The target is thiamine-triphosphatase from Sordariales.

Target sequence: MLSTSILARLKSSPYGTDYPSRLSIKLPCHMPFRLPLKHLPSRYLSTAPEFANRLKTINLEVERKVPCLAIPTLSDPSLWSNPAFISVDPLPFKIFHDVYYDNNDTLSSHGLWVRQRNGVWQAKVNPSVRRGRANTRFEELRIESDIQKAVEAITRVEAQATANFGLNKMADFTTYREGWRVDGDFMVVRDNTSFGWGVVEIELEEQIKCVGGEEVDEKWKERKMDEMDRRIEMFMEKYSWAWGKGQVKGKLSAYLDMTRGIRSGRVR

Starting minibinder sequence: MEEKIKEIMKEVEKLLREGGIKNPYTLRGYRNALKMFRRQFKLRLGNEKELENIYELLKIIKKEILEVIEEDKAAS

Modelled complex:
Amino acid sequence: MLSTSILARLKSSPYGTDYPSRLSIKLPCHMPFRLPLKHLPSRYLSTAPEFANRLKTINLEVERKVPCLAIPTLSDPSLWSNPAFISVDPLPFKIFHDVYYDNNDTLSSHGLWVRQRNGVWQAKVNPSVRRGRANTRFEELRIESDIQKAVEAITRVEAQATANFGLNKMADFTTYREGWRVDGDFMVVRDNTSFGWGVVEIELEEQIKCVGGEEVDEKWKERKMDEMDRRIEMFMEKYSWAWGKGQVKGKLSAYLDMTRGIRSGRVR
Amino acid sequence: MEEKIKEIMKEVEKLLREGGIKNPYTLRGYRNALKMFRRQFKLRLGNEKELENIYELLKIIKKEILEVIEEDKAAS
């Protein structure tokens, strides 16, 4: 369990913040989905200050998990095979104290995960949770009012951040993260947790800024994440020598399995 | 600074080996964290500001390990 002194140091330090998302494109929020970027008027590609004041930010993520033991140090080219990575740029290491909040899996059963990371509220939304698919694609919510709305839509109860959205602690652990940006776009992170679980995540993140402030069509977000999934699959296949084989649980799932006593004698 | 980091990492390793932490998952977690700091130290040689940050984090981690050791002694 982290002391209050390490939490205070992490909150604003470079080791306690998430990596910045790669800015993908800037769109008007109601722009026709099928327009190629080359046909956009140049004003949609500008960063004019008055448009910046009205931007709505959408953060999309697709990911894959591989076993932690399956990845050599990405910064050692002598361990690479063919084809070799085009580029590997180390990222700053991170330490995250993650506290997850829910009530009897109510939010997670609806595809919503709420956490404080180093004291900052975040949430992930996966609307496909009921289809039995692995949790591999998410919209990230980073603004407290957006998180409040997502929680209230499920619980139907007022959900203020000052009251932990009316939720109870579900998990509390620390993650020690090493990261690399590979081939410009892909983020590969090696996570080890305070409860001894390790996992590697391969992530593709895109930040989309929409002028006008209205919601983007849910079908558009699904098609965008389908494209991102295809890109990450091609990346992993290209470098199949690099990844371990087999499925691996994510950090939260592993934590819950350990703490809920799914197997007798599991601490032994 | 490099010598300070080498010394504190040796101290942390000794605490994890000999300090009597009872929970094996907690022990594995701290051992894996120390392995990360060793890799990050090597990667950041020549960057004094980054090394100072690593050293400060290691001091905090050492303090936390000592607290876990004392809690385990009190519980026995």

All structures and binding outcomes described here were computed, and none was measured.

## Variant 1: Q40I+E67D

With Q40I+E67D, predicted affinity fell sharply from that of the starting design, and no reliable bound pose emerged. Q40, in binder helix 2, had rested against target F93 and hydrogen-bonded to target E178, while E67 in helix 3 only grazed target S3. Isoleucine cannot make that hydrogen bond, so Q40I was the likelier culprit, though the pair was not separated. The starting sequence remained the working design.

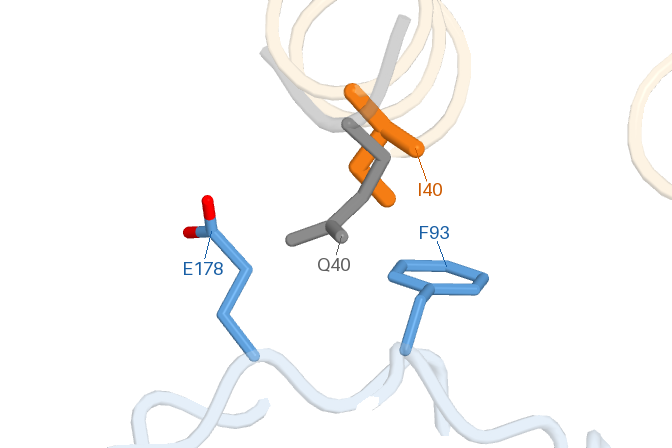
Q40I beside target F93 and E178, with the old side chain in gray, the new one in orange and target residues in blue. Throughout, dashed lines are the polar contacts of just the one model drawn; the text follows the consensus of the predictions, so the two can differ.

## Variant 2: V12I+N53D

V12I+N53D raised predicted affinity. Position 12, in binder helix 1, had no lasting target contact with either side chain. N53 in helix 3 had lain against target Y15 and hydrogen-bonded to it, whereas D53 made no consistent contact. The binder also shifted, losing the contacts of its L57, I60 and E64 with target Y15, I6 and L2, respectively. These losses did not explain the gain. Both substitutions entered the working design.

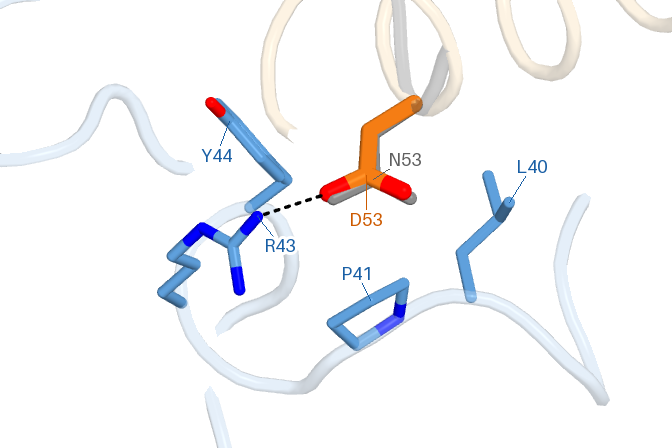
N53D with target L40, P41, R43 and Y44, the old binder overlaid on the new pose.

## Variant 3: A33K+E64K

A33K+E64K produced a steep fall in predicted affinity, leaving the binder's placement uncertain. A33 in helix 2 had sat against target Y176, and E64 in helix 3 had no stable contact at this stage. A long, charged lysine probably fitted badly where a methyl group had met an aromatic ring, although the charge reversal at 64 could also have contributed. Neither was kept.

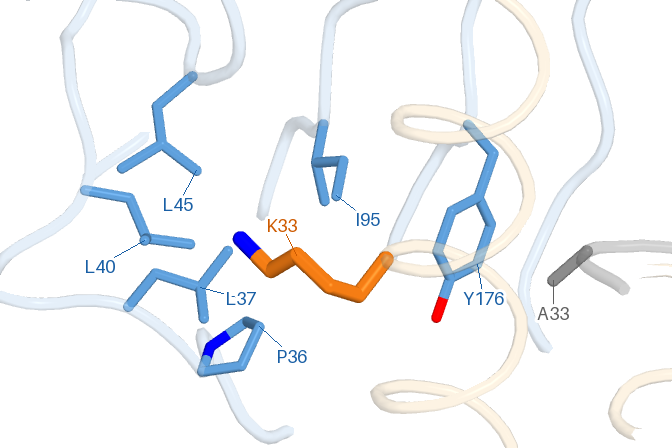
A33K among target residues including I95 and Y176, the variant overlaid on the earlier pose.

## Variant 4: M36F+D53K

For M36F+D53K, predicted affinity fell a long way. M36 in helix 2 had fitted against target F93, Y176 and E178. Phenylalanine kept the two aromatic neighbors but traded E178 for R177, and binder K53 reached target F93.

The pose moved. Binder N23, Y25 and T26 picked up contacts around target F33 and R34, while binder Y25 left target F195 and binder R28 lost its hydrogen bond to the target G196 backbone. A rigid ring may have suited the site less well than flexible methionine, but the lysine could equally have driven the move. The working design stayed as it was.

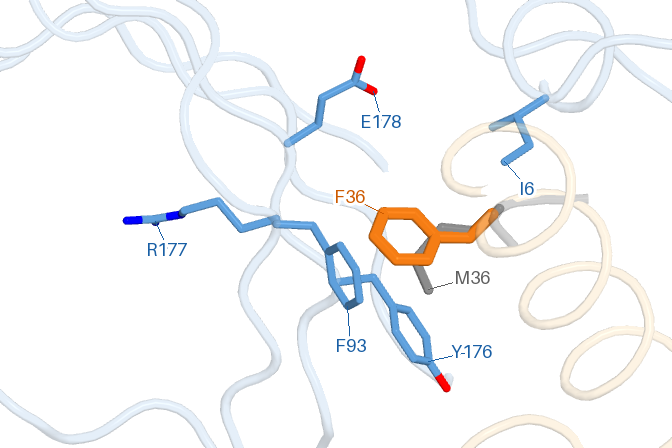
M36F with target F93, Y176, R177 and E178, the old binder overlaid on the new pose.

## Variant 5: R17K+A75L

Predicted affinity rose with R17K+A75L. Neither position 17 in helix 1 nor position 75 at the end of helix 3 contacted the target consistently, before or after. The binder nevertheless settled differently: its D53 now leaned on target Y15 and hydrogen-bonded to it, and its I60 regained target I6. Better seating of helix 3 may account for the rise, but how either substitution brought that about was unclear. Both were carried forward.

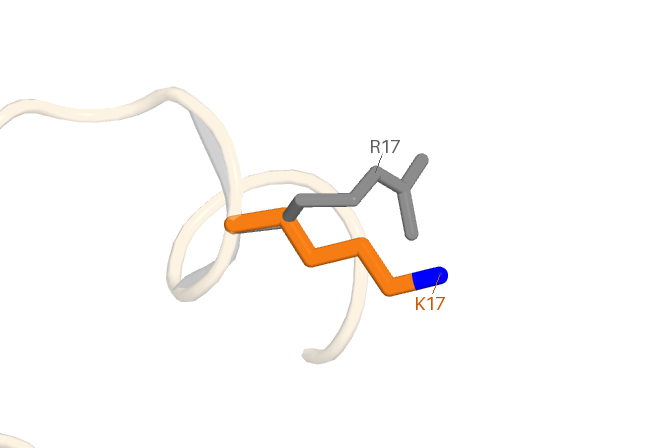
R17K, with the old binder overlaid on the new pose and no target residue near enough to draw.

## Variant 6: Y25A+R39D

Y25A+R39D sent predicted affinity far below that of the working design, with no dependable pose. Binder Y25 had lain against target F195 and M258 and formed a backbone hydrogen bond with target G196. Alanine could still offer the backbone, but not the ring's surface. Binder R39 had formed a salt bridge with target E178, and an aspartate would be expected to repel that glutamate, even if it relieved the like-charge encounter with target R190. Either change in helix 2 could have done the damage, and both were dropped.

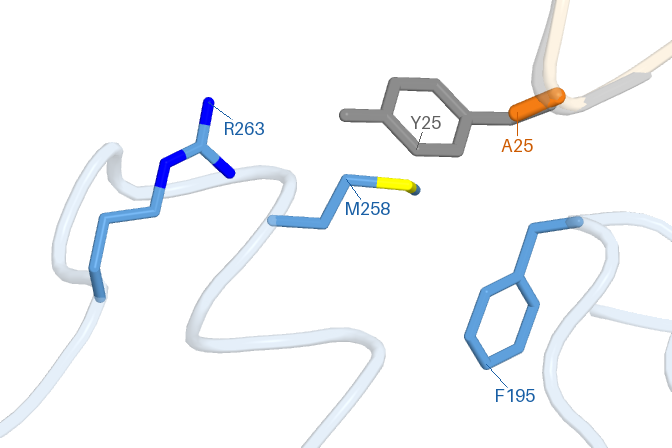
Y25A with target F195, M258 and R263, the variant overlaid on the earlier pose.

## Variant 7: R44W

On its own, R44W lowered predicted affinity. R44 in helix 2 had brushed target L91, P92 and F93, and the tryptophan only skimmed P92. As the pose shifted, binder I61 gained target Y176, but binder D53 and I60 came away from target Y15 and I6. The bulky ring apparently found no pocket on this loop and unsettled helix 3 as well. Arginine was retained.

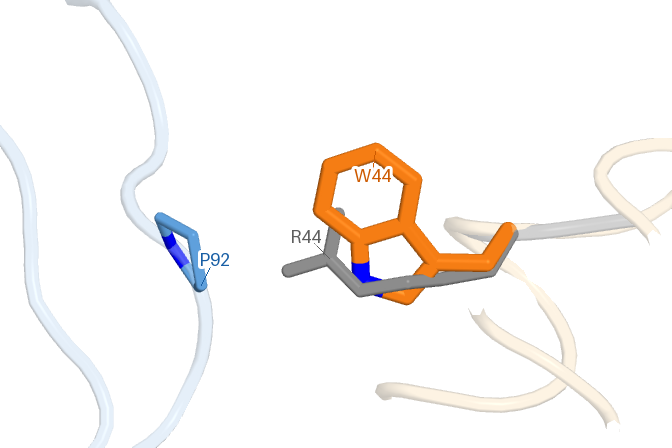
R44W beside target P92, the old binder overlaid on the new pose.

## Variant 8: E64Y

A large fall in predicted affinity followed E64Y. Binder E64 had been resting against target L2, whereas the tyrosine made only marginal contact with target Y176. The binder moved, and its D53 lost both the hydrogen bond and the close contact with target Y15. This suggested that an aromatic side chain here displaced helix 3 without gaining much in return. The working design kept E64.

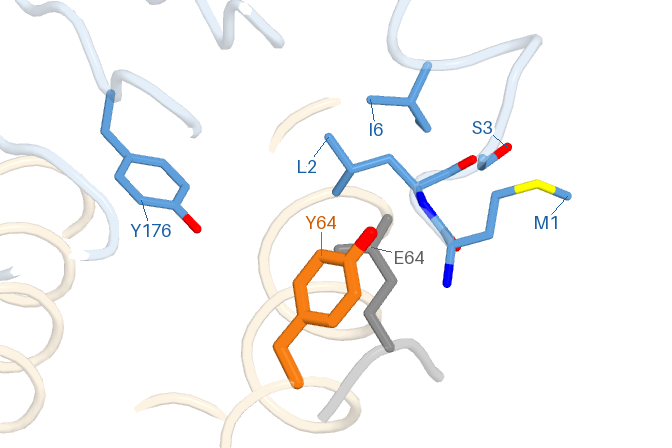
E64Y with target M1, L2, S3, I6 and Y176.

## Variant 9: I54A+I61V

When I54A+I61V was introduced, predicted affinity fell heavily and the complex could not be modelled with confidence. Both positions lay in binder helix 3, where I54 had contacted target F93 and I61 had just reached target I6 and Y176. Shrinking both plausibly left gaps against this hydrophobic surface, or loosened the binder's own core. Their separate effects were unknown, and neither was adopted.

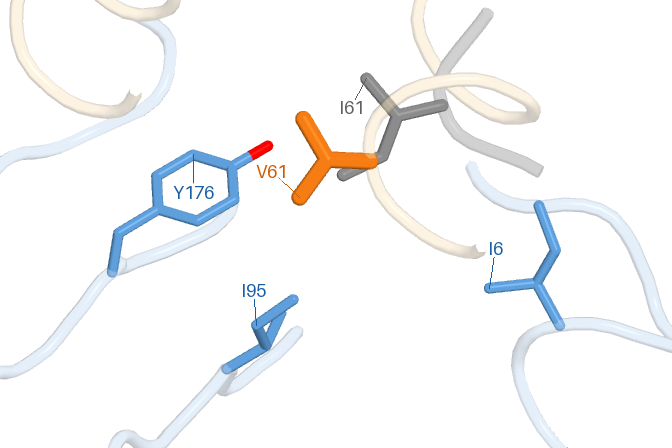
I61V with target I6, I95 and Y176.

## Variant 10: Q40W

Q40W made predicted affinity fall sharply, and no trustworthy pose remained. Binder Q40 had still been lying against target F93 and donating a hydrogen bond to target E178. Tryptophan is much bulkier and holds its one donor in a rigid ring, so it probably could not reproduce that arrangement. This time a change at position 40 was enough by itself, and it was discarded.

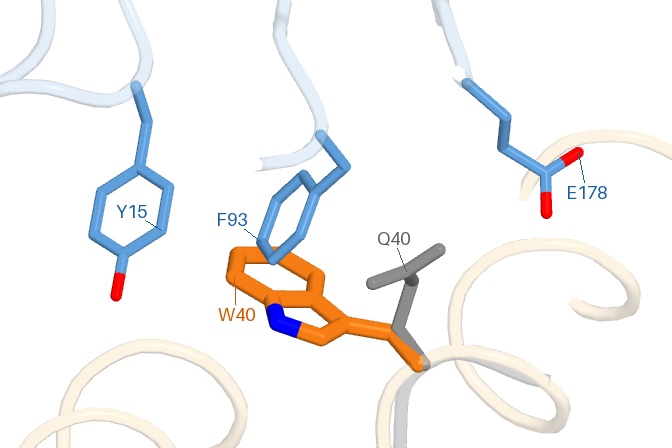
Q40W with target Y15, F93 and E178, the variant overlaid on the earlier pose.

## Variant 11: I60D

Predicted affinity held about level with I60D. I60 in helix 3 had touched target I6, and the aspartate kept that contact while adding a salt bridge to target R9. The new charge pair may have roughly repaid the loss of hydrophobic surface and the cost of taking a carboxylate partly out of water. With no clear gain, I60 stayed.

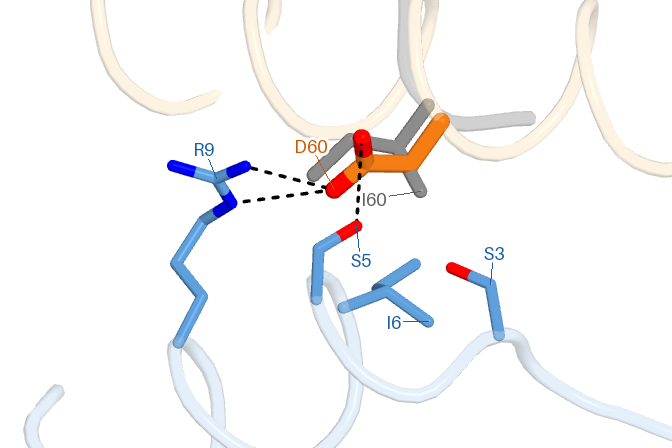
I60D with target S3, S5, I6 and R9.

## Variant 12: E50R+D53N

E50R+D53N brought a major fall in predicted affinity and left the binding mode unresolved. Binder E50 had been only at the fringe of target Y15, while binder D53 contacted that ring, hydrogen-bonded to it and formed a salt bridge with target R9. Together the substitutions removed two negative charges from helix 3 and added a positive one, probably a poor match for R9. Asparagine at 53 had been compatible with a bound pose in the starting design, so the arginine or the combination may have mattered more. Neither went forward.

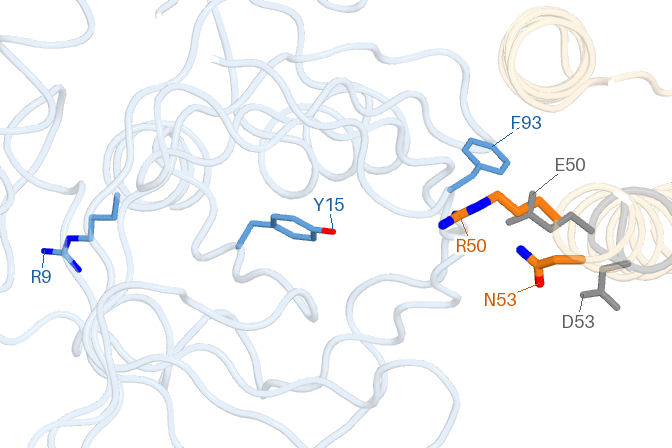
E50R and D53N with target R9, Y15 and F93.

## Variant 13: Q40Y

With Q40Y, predicted affinity fell steeply, again without a credible pose. Tyrosine has a hydroxyl to donate, but it sits at the far end of a stiff ring, unlike the flexible amide that had reached target E178 from beside target F93. Taken with the isoleucine and tryptophan variants, this suggested that binder position 40 needed a slender, polar side chain. Glutamine remained.

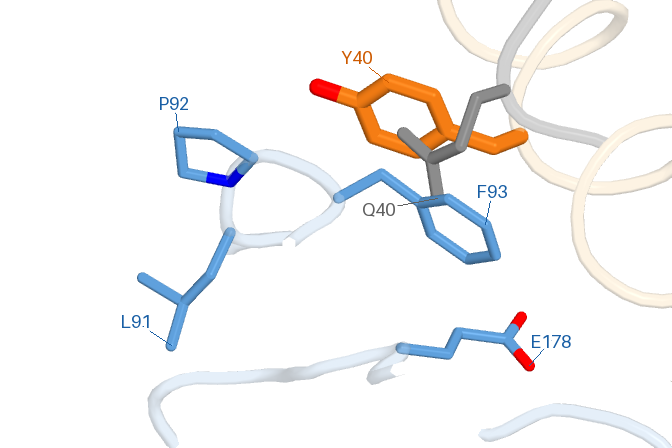
Q40Y with target L91, P92, F93 and E178.

## Variant 14: F37L+E50A

Predicted affinity fell markedly for F37L+E50A. F37 in helix 2 had spanned target F93 and Y176, but leucine reached only F93. Position 50 stayed in slight contact with target Y15 as alanine. Elsewhere, binder M36 and L43 gained target R177 and P90, and binder R44 hydrogen-bonded to the target L91 backbone, yet these did not compensate. Losing the aromatic contact with Y176 was a plausible cause, though removal of the charge at 50 could not be excluded. The pair was set aside.

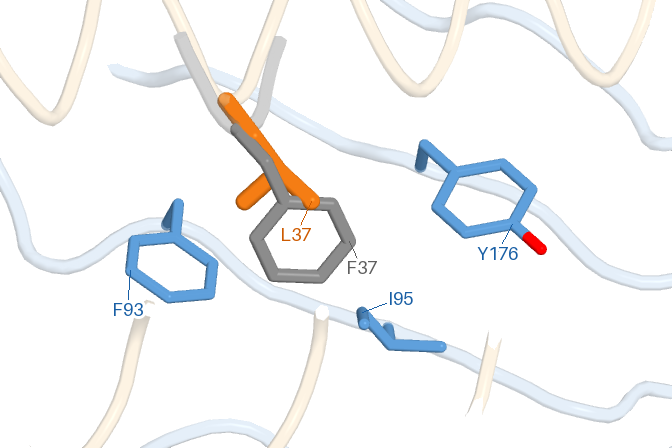
F37L with target F93, I95 and Y176.

## Variant 15: I61F

I61F gave a rise in predicted affinity. I61 in helix 3 had only grazed target I6 and Y176, whereas phenylalanine sat firmly against Y176. Binder Y30 also gained target S194, and binder M36 added target R177 and N192, while binder Y25 and I54 lost target F195 and F93. The larger ring probably filled space that isoleucine had left open beside Y176. I61F joined the working design.

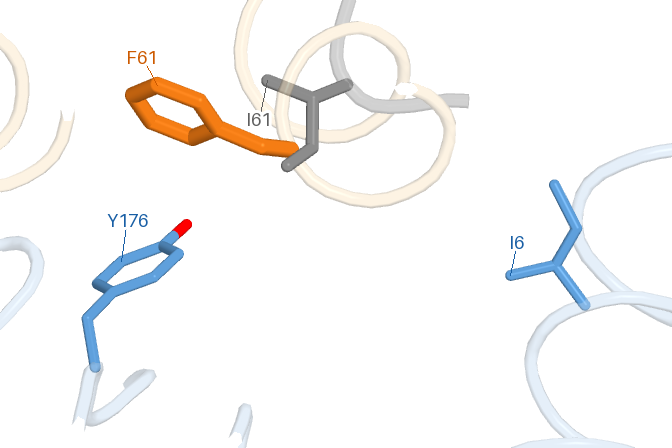
I61F with target I6 and Y176.

## The resulting design

The best design carried V12I+R17K+N53D+I61F+A75L. Its predicted affinity was far above that of the start, and its interface was modelled with confidence.

Final sequence: MEEKIKEIMKEIEKLLKEGGIKNPYTLRGYRNALKMFRRQFKLRLGNEKELEDIYELLKIFKKEILEVIEEDKALS

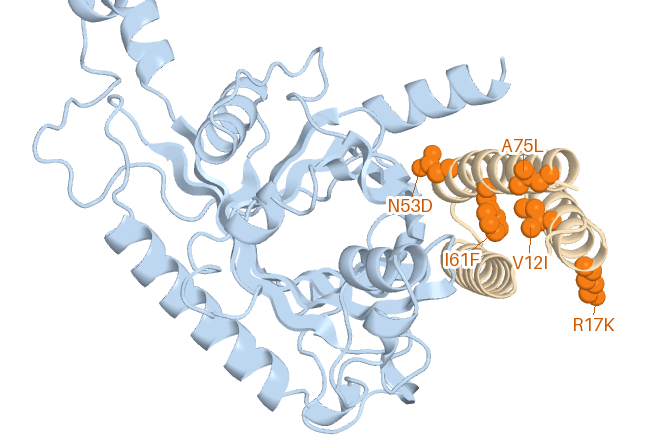
The whole final complex, with the target in pale blue, the binder in pale orange and side chains that differ from the start as orange spheres.

## What the predictions favor

The predictions favored close hydrophobic coverage of target F93 and Y176 by binder helices 2 and 3. That meant a small residue at binder position 33, flexible methionine at 36, and aromatic rings at 37 and 61, with L57 also reaching target Y15 and I95. Of these, only F61 was supported by a single substitution.

Around that center, the favored binder residues were mostly polar. R39 paired with target E178, and slender Q40 lay against target F93, although its hydrogen bond was absent from the final model. Y25 and R28 hydrogen-bonded to the target G196 backbone, R44 to the target L91 backbone, and E64 to target T174 and Y176. Acidic residues were accepted near target R9 and Y15, at binder position 53 and, without benefit, at 60.

The predictions argued most directly against large aromatic side chains at binder positions 40, 44 and 64. Paired substitutions also cautioned against shrinking the side chains at 25, 37, 54 and 61, reversing the charge at 39, or placing positive charge at 33, 50, 53 or 64.